Biochemist: Our starting design is a nanobody against a Phage-Barnase-EndoU-ColicinE5/D-RelE like nuclease 3 domain-containing protein from the TACK group.

Target: MKDLAIYNILTINGACRETDRGAMKVRFSKRVLNHIVKRHPEVEAHVHKIAETVEYPEVIIRGTRGELKALKFYPALPIGPKYLVVVYREIHEEKVIITAYFTSNLAKIRGEIIWIK

Starting nanobody: EVQLVESGGRLVRTGGSLRLSCAASGRTLDNYLMGWFRQAPGKEREVVAAIIGSGNNAYHADFVKGRFTISRDNAKNTVYLQMNSLKPEDTAVYYCAARDLRNMRNGNTDYWGQGTQVTVSS

In silico complex, binder last:
Amino acid sequence: MKDLAIYNILTINGACRETDRGAMKVRFSKRVLNHIVKRHPEVEAHVHKIAETVEYPEVIIRGTRGELKALKFYPALPIGPKYLVVVYREIHEEKVIITAYFTSNLAKIRGEIIWIK
Amino acid sequence: EVQLVESGGRLVRTGGSLRLSCAASGRTLDNYLMGWFRQAPGKEREVVAAIIGSGNNAYHADFVKGRFTISRDNAKNTVYLQMNSLKPEDTAVYYCAARDLRNMRNGNTDYWGQGTQVTVSS
């Protein structure tokens, strides 16, 4: 058994590893970027981490309305160590970004874990 | 740095209930992914349930949904597995495991308990 949950959750959840390795693309508009930066100014200097987090997450959580939340820890930010949370939906083989924010408080993230690295 | 001690495994009859406990020491669990795994003789270890230590985000494997529930008690730094409607195929050694979510980039260091035996008789 290689890792605590990555192998087993992917297998049990029915999420195809081939689908995760497939052609899923990350898309977001200038309007979405402006929205993210207005609500979460701390993300402005770190926009490249949005795609990184969706493509290489450490945990994925499904929210109650079907949105997905990719989670990745960043230990060396100017604002200190934080998790980046990227909220997105999967539409037609694309990952469409809704919002993103940093947090140090995992208790605020709601939803069911569906995938772990 | 984290020590995990499971308890509560014993012999129970089919249809019975049992609660497993996993007491953690060394660190608070706020940034840990906690999980219950089981391994029956001659079989691969499999995930039963998982929870983010400080959050209410839980995962339950399909084969235990509606029967098993993972939970935690923050004051006791303890994670539980409530097991209801037990079946003979639930017979296994149950392991508690922890993973530091802040250290996943450098390869995972998983902490494991020693396991607790659950036996479900006909």
């Amino acid at each position: 058994m290689k890792d605590l949950a990555i192998y087993n959750i992917l297998t049990i959840n029915g999420a195809c590893r081939e689908t995760d390795r497939g052609a899923m693309k990350v898309r977001f508009s200038k309007r979405v970027l402006n929205h993210i930066v207005k609500r979460h100014p701390e993300v402005e200097a770190h926009v490249h981490k949005i795609a990184e987090t969706v493509e290489y997450p450490e945990v994925i959580i499904r929210g109650t309305r079907g949105e997905l939340k990719a989670l990745k820890f960043y230990p060396a930010l100017p604002i200190g160590p934080k998790y980046l949370v990227v909220v997105y939906r999967e539409i037609h083989e694309e990952k469409v970004i809704i919002t993103a924010y940093f947090t140090s408080n995992l208790a605020k993230i709601r939803g069911e874990i569906i995938w772990i690295k | 740095e984290v020590q995990l001690v499971e308890s509560g495994g014993r012999l129970v009859r089919t249809g019975g209930s049992l609660r497993l406990s996993c007491a953690a020491s060394g660190r608070t669990l706020d940034n840990y992914l906690m999980g219950w795994f089981r391994q029956a003789p001659g079989k691969e270890r499999e995930v039963v349930a998982a929870i983010i230590g400080s959050g209410n985000n839980a995962y339950h494997a399909d084969f235990v949904k509606g029967r098993f529930t993972i939970s935690r008690d923050n004051a006791k730094n303890t994670v539980y597995l409530q097991m209801n409607s037990l079946k003979p195929e639930d017979t296994a050694v149950y392991y508690c495991a922890a993973r530091d979510l802040r250290n996943m980039r450098n390869g995972n260091t998983d902490y494991w308990g020693q396991g607790t035996q659950v036996t479900v008789s006909s």

How does it sit?

Structural biologist: It has no reliably predicted placement on the target. Every structure and binding outcome we discuss is computed, not measured. Numbering runs sequentially along each chain, without an antibody scheme.

Biochemist: Does D110P, in CDR3, make it a weaker binder?

Structural biologist: D110 has no contacts we can assign. The candidate is predicted to bind far more strongly and becomes the current lead. P110 makes no lasting contact with the target, so proline may act by stiffening the loop or removing an unhelpful charge.

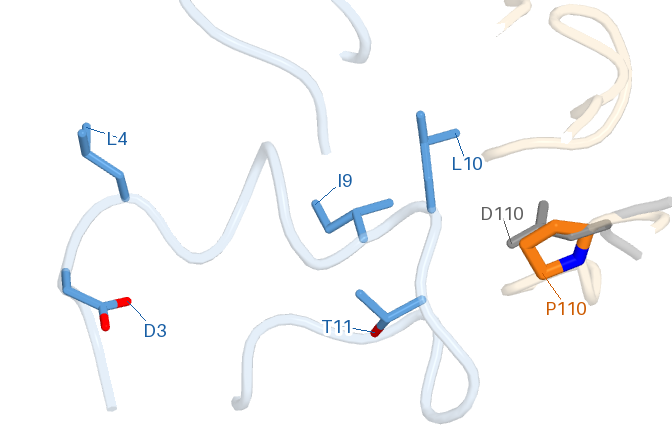
D110P is shown near target I9, L10 and T11, with the old side chain gray, the new one orange and target residues blue. In every panel, a dashed line is a polar contact in that particular model; a bond that most other predictions lack is treated as absent in the text.

Biochemist: Would R105F, also in CDR3, mature affinity?

Structural biologist: R105 hydrogen-bonds through its backbone to target E58, bonds to the backbone of target F73, and lies near the like charge of target K72. Predicted affinity erodes sharply, and no dependable pose remains. Arginine's polar bonding may outweigh any repulsion.

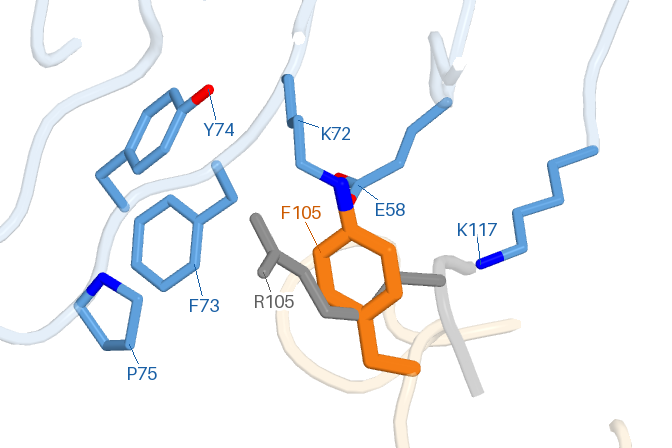
R105F is shown with target E58, K72 and F73.

Biochemist: Is L33W in CDR1, with G55W in CDR2, an improvement?

Structural biologist: L33 rests against target I116, while G55 grazes target L106 and A107. The pair is a large predicted regression, with no clear placement. Either tryptophan could be too bulky.

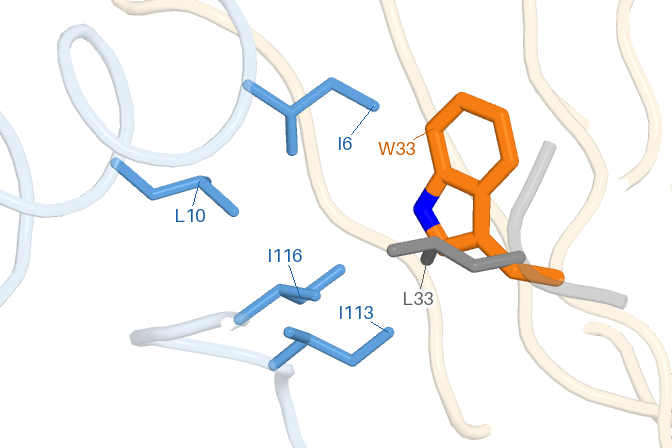
L33W is shown with target L10, I113 and I116.

Biochemist: Is L33T alone beneficial, putting a smaller residue against target I116?

Structural biologist: No, it is modelled as highly detrimental, and the pose becomes uncertain. Threonine is shorter and more polar, so it probably cannot replace leucine's hydrophobic contact.

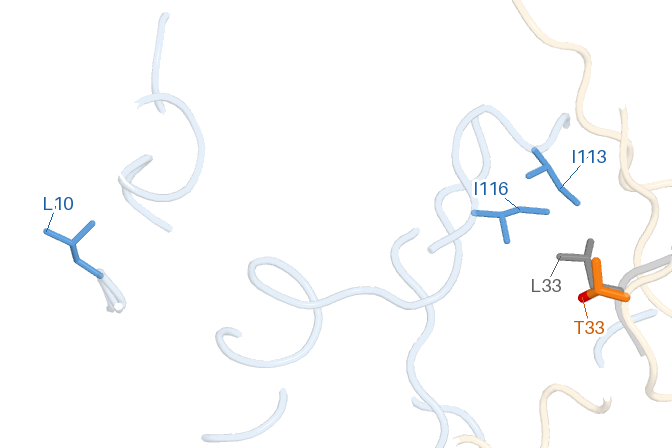
L33T is shown with target L10, I113 and I116.

Biochemist: Are L101R and R105W together, both in CDR3, likely to hurt?

Structural biologist: L101 lies against target Y83, and R105 bonds to target E58 and F73. Yes, they are predicted to hurt badly, leaving no settled pose. A charge at a hydrophobic contact and the loss of arginine's bonding are both plausible causes.

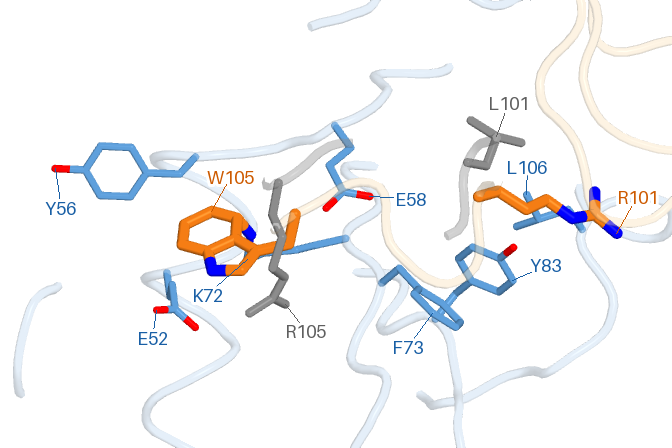
L101R and R105W are shown with target E58, F73 and Y83.

Biochemist: Would A58V in CDR2, with G107N in CDR3, disrupt binding?

Structural biologist: A58 pairs backbone to backbone with target strand residue I113, while G107 has no consistent partner. Predicted binding is enhanced, and this becomes the current lead, with P110 retained. V58 keeps the backbone bond, and N107 adds a hydrogen bond to target K117. That could explain the gain, though neither mutation is seen alone.

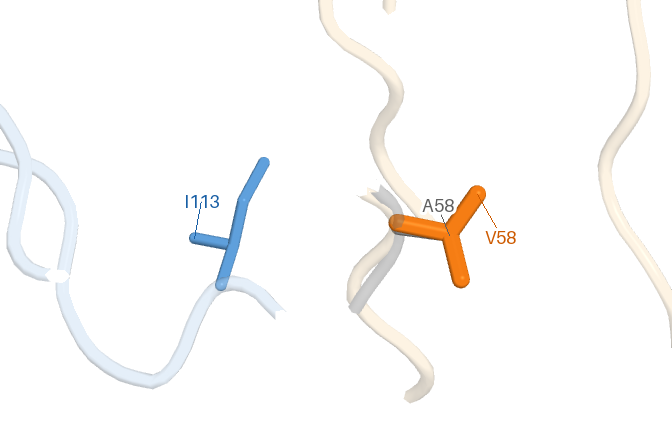
A58V is shown with target I113.

Biochemist: Does V58W, at that backbone pairing with target I113, weaken the binder?

Structural biologist: Yes, it is computed to be far weaker. W58 makes backbone bonds with target G111 and I113, binder N56 engages target A107, and binder K65 forms a salt bridge with target E112. However, binder R105 and N107 lose their bonds to target E58 and K117. Accommodating the large ring may cost CDR3 its grip.

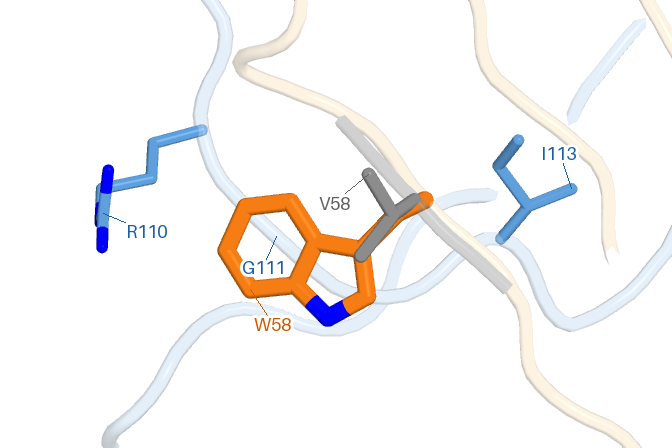
V58W is shown with target G111 and I113, the old binder laid onto the new pose.

Biochemist: Would N31Q in CDR1, together with L101H, count as affinity maturation?

Structural biologist: Both original residues meet target Y83, N31 by a hydrogen bond and L101 by packing. Modelled affinity falls steeply, without a trustworthy pose. A longer amide and a polar ring may each fit that tyrosine poorly.

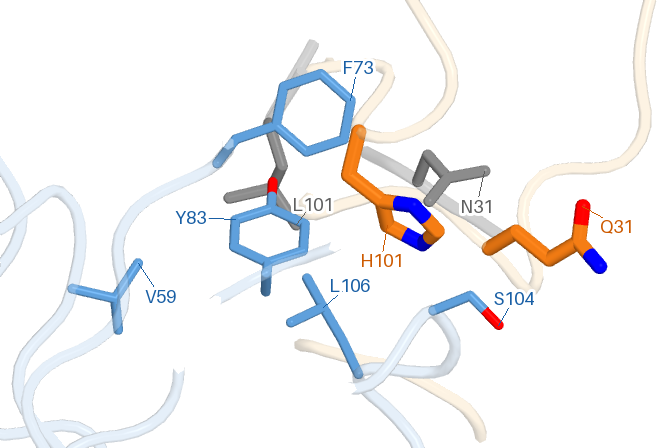
N31Q and L101H are shown with target V59, Y83 and L106.

Biochemist: Does L101I improve on leucine's fit against target Y83?

Structural biologist: No, it is a predicted regression. I101 still touches that tyrosine, and binder M104 gains packing against target K117, so the contacts don't explain the decline.

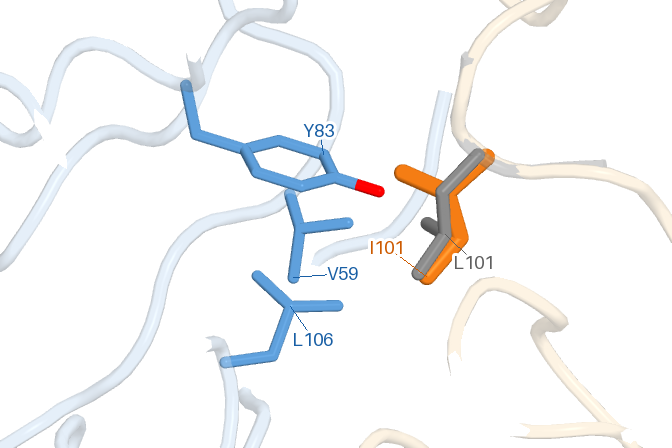
L101I is shown with target V59, Y83 and L106.

Biochemist: Can Y59W, in CDR2, be regarded as beneficial?

Structural biologist: Y59 leans on target I113. The mutation is predicted to be inconsequential and is not kept. W59 also reaches target L10, but the extra contact apparently adds little.

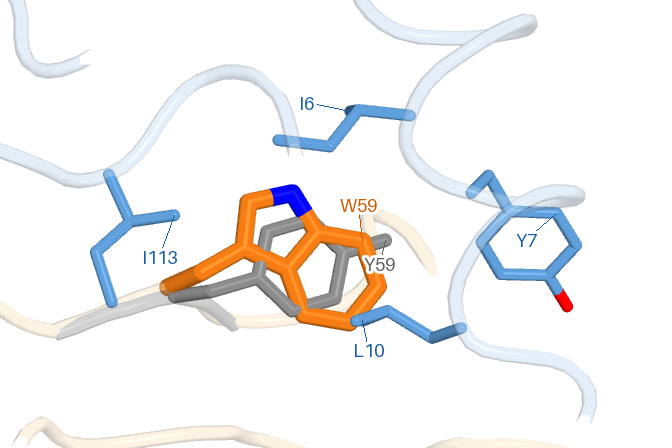
Y59W is shown with target L10 and I113, the old binder laid onto the new pose.

Biochemist: Is N57A with V58T, both in CDR2, likely to hurt the interaction?

Structural biologist: N57 packs against target I61 and I113 and bonds to the backbone of target I109 and G111, while V58 pairs with target I113. The predictions say the mutations help, so both join the current lead. The pose shifts: A57 rests on target I61, and T58 makes backbone bonds with target G111 and I113. Binder M104 and R105 gain packing against target V59 and P75, respectively. R105 moves away from target K72 but loses its bond to target F73, and binder Y59 loosens from target I113. Better backbone pairing and less repulsion may contribute, but neither mutation can take sole credit.

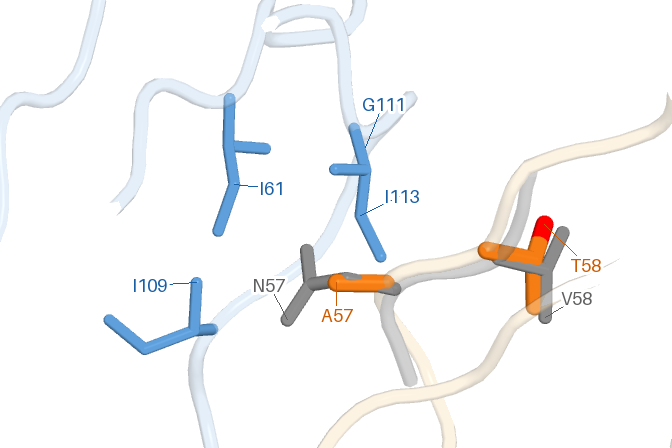
N57A and V58T are shown with target I61, G111 and I113, the old binder laid onto the new pose.

Biochemist: Would R105W by itself disrupt binding in this pose?

Structural biologist: R105 now combines its backbone bond to target E58 with packing against target P75. Yes, predicted binding suffers. W105 only brushes target E58 and K117, and binder M104 and N107 lose their contacts with target V59 and K117, respectively. New CDR2 contacts with target I6 and I109 apparently cannot compensate.

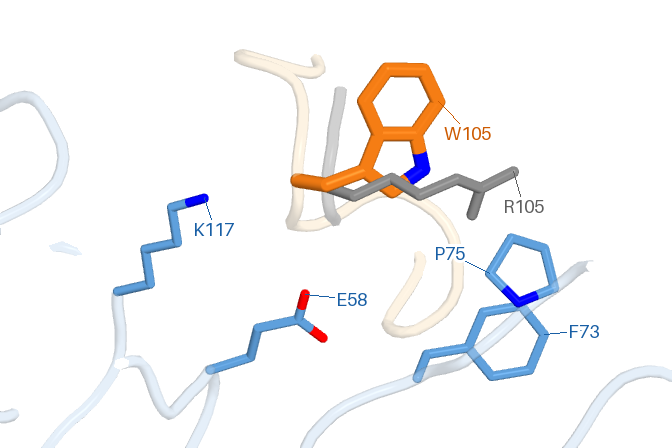
R105W is shown with target E58, P75 and K117.

Biochemist: Do N31R and A57N together make a weaker binder?

Structural biologist: N31 hydrogen-bonds to target Y83, and A57 sits against target I61. Yes, the candidate is predicted to be much weaker and cannot be placed reliably. Earlier leads tolerate N57, which casts suspicion on R31, although asparagine may no longer fit beside T58.

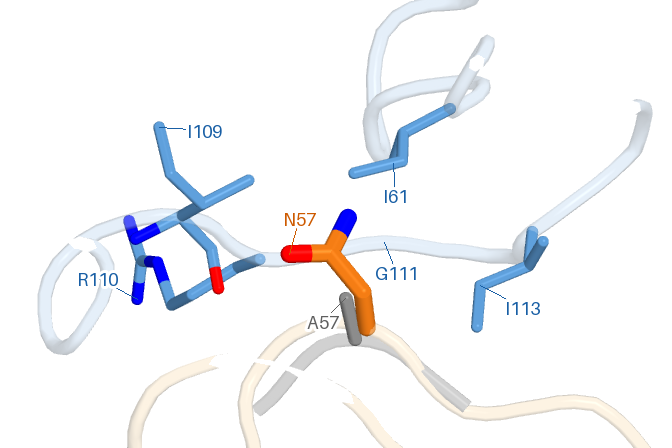
A57N is shown with target I61, I109 and G111, the variant laid onto the earlier design's pose.

Biochemist: Would A57Y, at that contact with target I61, mature affinity?

Structural biologist: No, computed affinity drops greatly, and no convincing pose emerges. There is probably too little room for a ring beside the paired backbones.

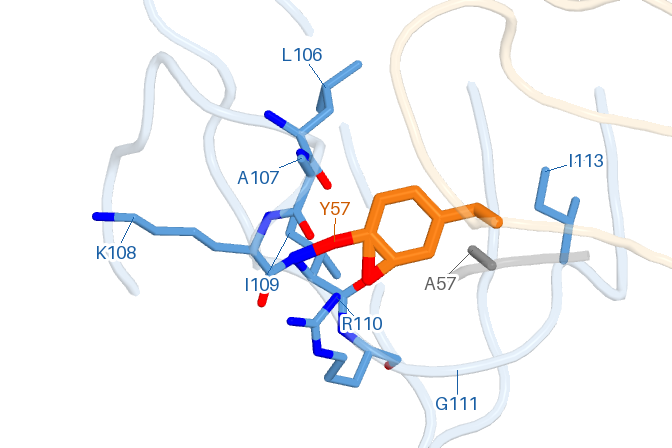
A57Y is shown with target I109, G111 and I113.

Biochemist: Does L101D with R105M represent an improvement?

Structural biologist: L101 contacts target Y83, and R105 contacts target E58 and P75. This is a severe predicted regression, with the placement unresolved. Burying aspartate against an aromatic ring could be costly, but methionine may share the blame.

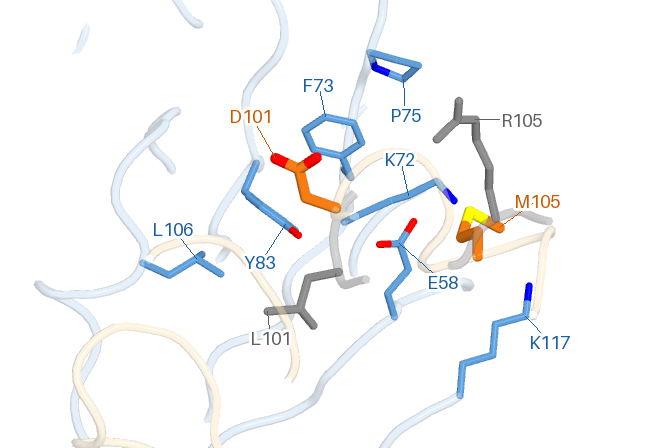
L101D and R105M are shown with target E58, P75 and Y83.

Biochemist: Is R105I beneficial where arginine meets target E58 and P75?

Structural biologist: No, it is predicted to be detrimental. I105 merely skims target E58, K72 and K117. Binder M104 leaves target V59, and both it and binder N107 lose hydrogen bonds to target K117. Arginine seems to help position this whole stretch of CDR3.

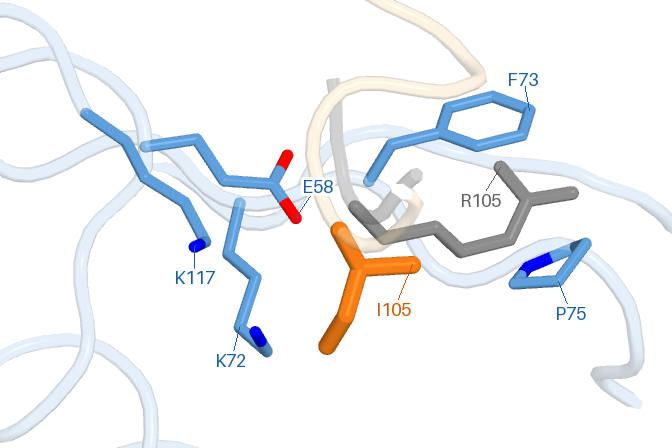
R105I is shown with target E58, K72, P75 and K117.

Biochemist: Is L101I likely to hurt in the current lead, where leucine still meets target Y83?

Structural biologist: Yes, it is expected to hurt here too. I101 keeps that contact, but the backbones of binder M104 and R105 lose their bonds to target K117 and E58. Branching nearer the main chain may alter the loop's shape.

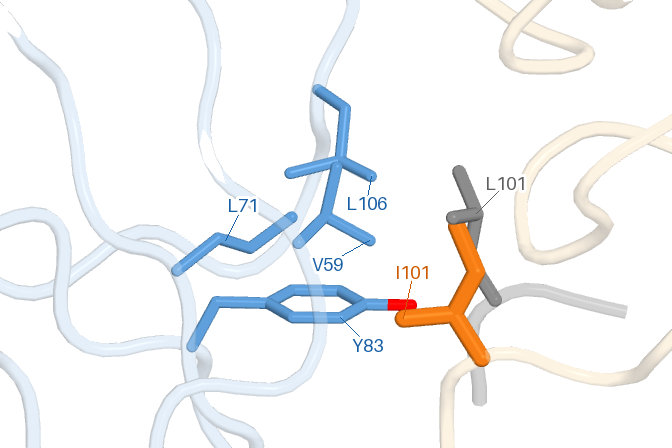
L101I is shown with target V59, L71 and Y83.

Biochemist: Would Y59W with R105Y disrupt binding?

Structural biologist: Y59 now only grazes target I113, while R105 holds target E58 and P75. Yes, modelled binding is impaired. W59 packs against target I113, the Y105 backbone bonds to target K117, and binder N31 gains packing with target Y83. Yet binder M104 loses target V59 and N107 loses target K117, as with R105W and R105I, so I suspect the missing arginine.

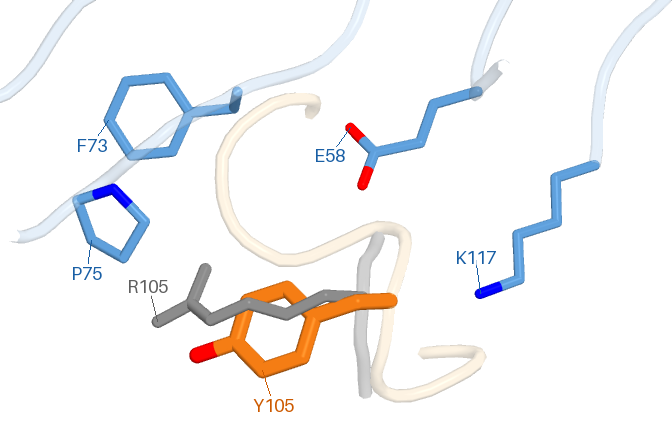
R105Y is shown with target E58, P75 and K117.

Biochemist: Does N56L, in CDR2, weaken binding?

Structural biologist: N56 bonds to the backbone of target A107, lies against target R110, and pairs its own backbone with target G111. Predicted binding is about equivalent, so the current lead stands. L56 trades the A107 bond for packing against target K108 and keeps the rest, seemingly an even exchange.

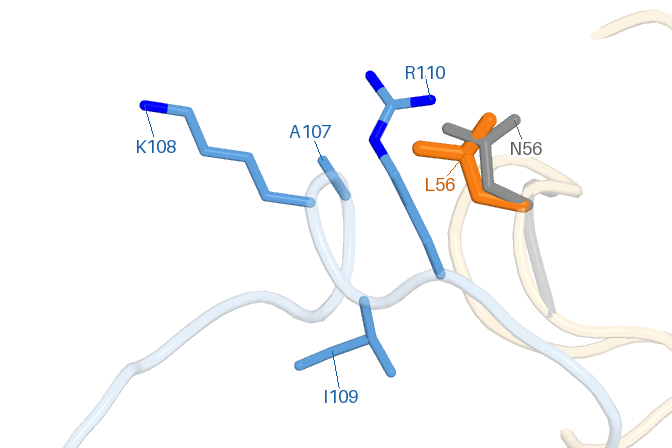
N56L is shown with target A107, K108 and R110.

Biochemist: Which design comes out best overall?

Structural biologist: The one carrying N57A, A58T, G107N and D110P relative to the start. It is predicted to bind far better, with a confidently modelled interface.

Its sequence is: EVQLVESGGRLVRTGGSLRLSCAASGRTLDNYLMGWFRQAPGKEREVVAAIIGSGNATYHADFVKGRFTISRDNAKNTVYLQMNSLKPEDTAVYYCAARDLRNMRNNNTPYWGQGTQVTVSS

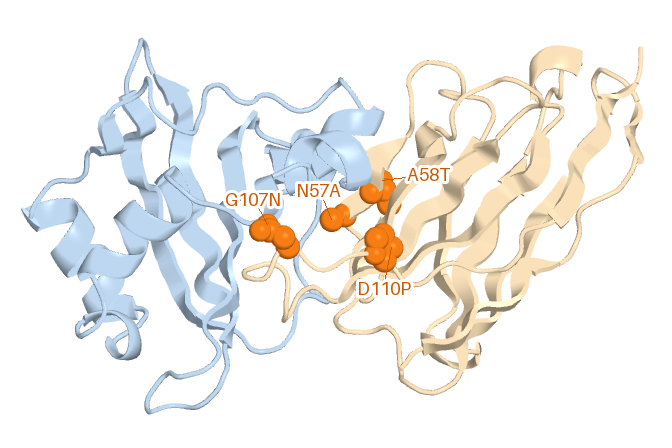
The whole final complex is shown with the target pale blue, the binder pale orange and side chains that differ from the start as orange spheres.

Biochemist: So what does this target want from a binder?

Structural biologist: The predictions favor a CDR2 that pairs its backbone with the target strand at G111 and I113, using compact residues such as alanine at binder position 57 and threonine at 58. They also favor hydrophobic packing, with binder L33 against target I116, I52 against target L106 and I113, and L101 against target Y83, which binder N31 also hydrogen-bonds.

Further along CDR3, they favor R105 beside target E58 and P75, M104 against target E58 and V59, and a hydrogen-bonding N107 for target K117. Binder P110 appears to help indirectly, and positions 56 and 59 tolerate some change.

They argue against large rings at binder positions 57 and 58, against replacing L33 or R105, and against even isoleucine at 101. Extra contacts elsewhere do not rescue predicted binding when CDR3 loses its hydrogen bonds to target E58 and K117.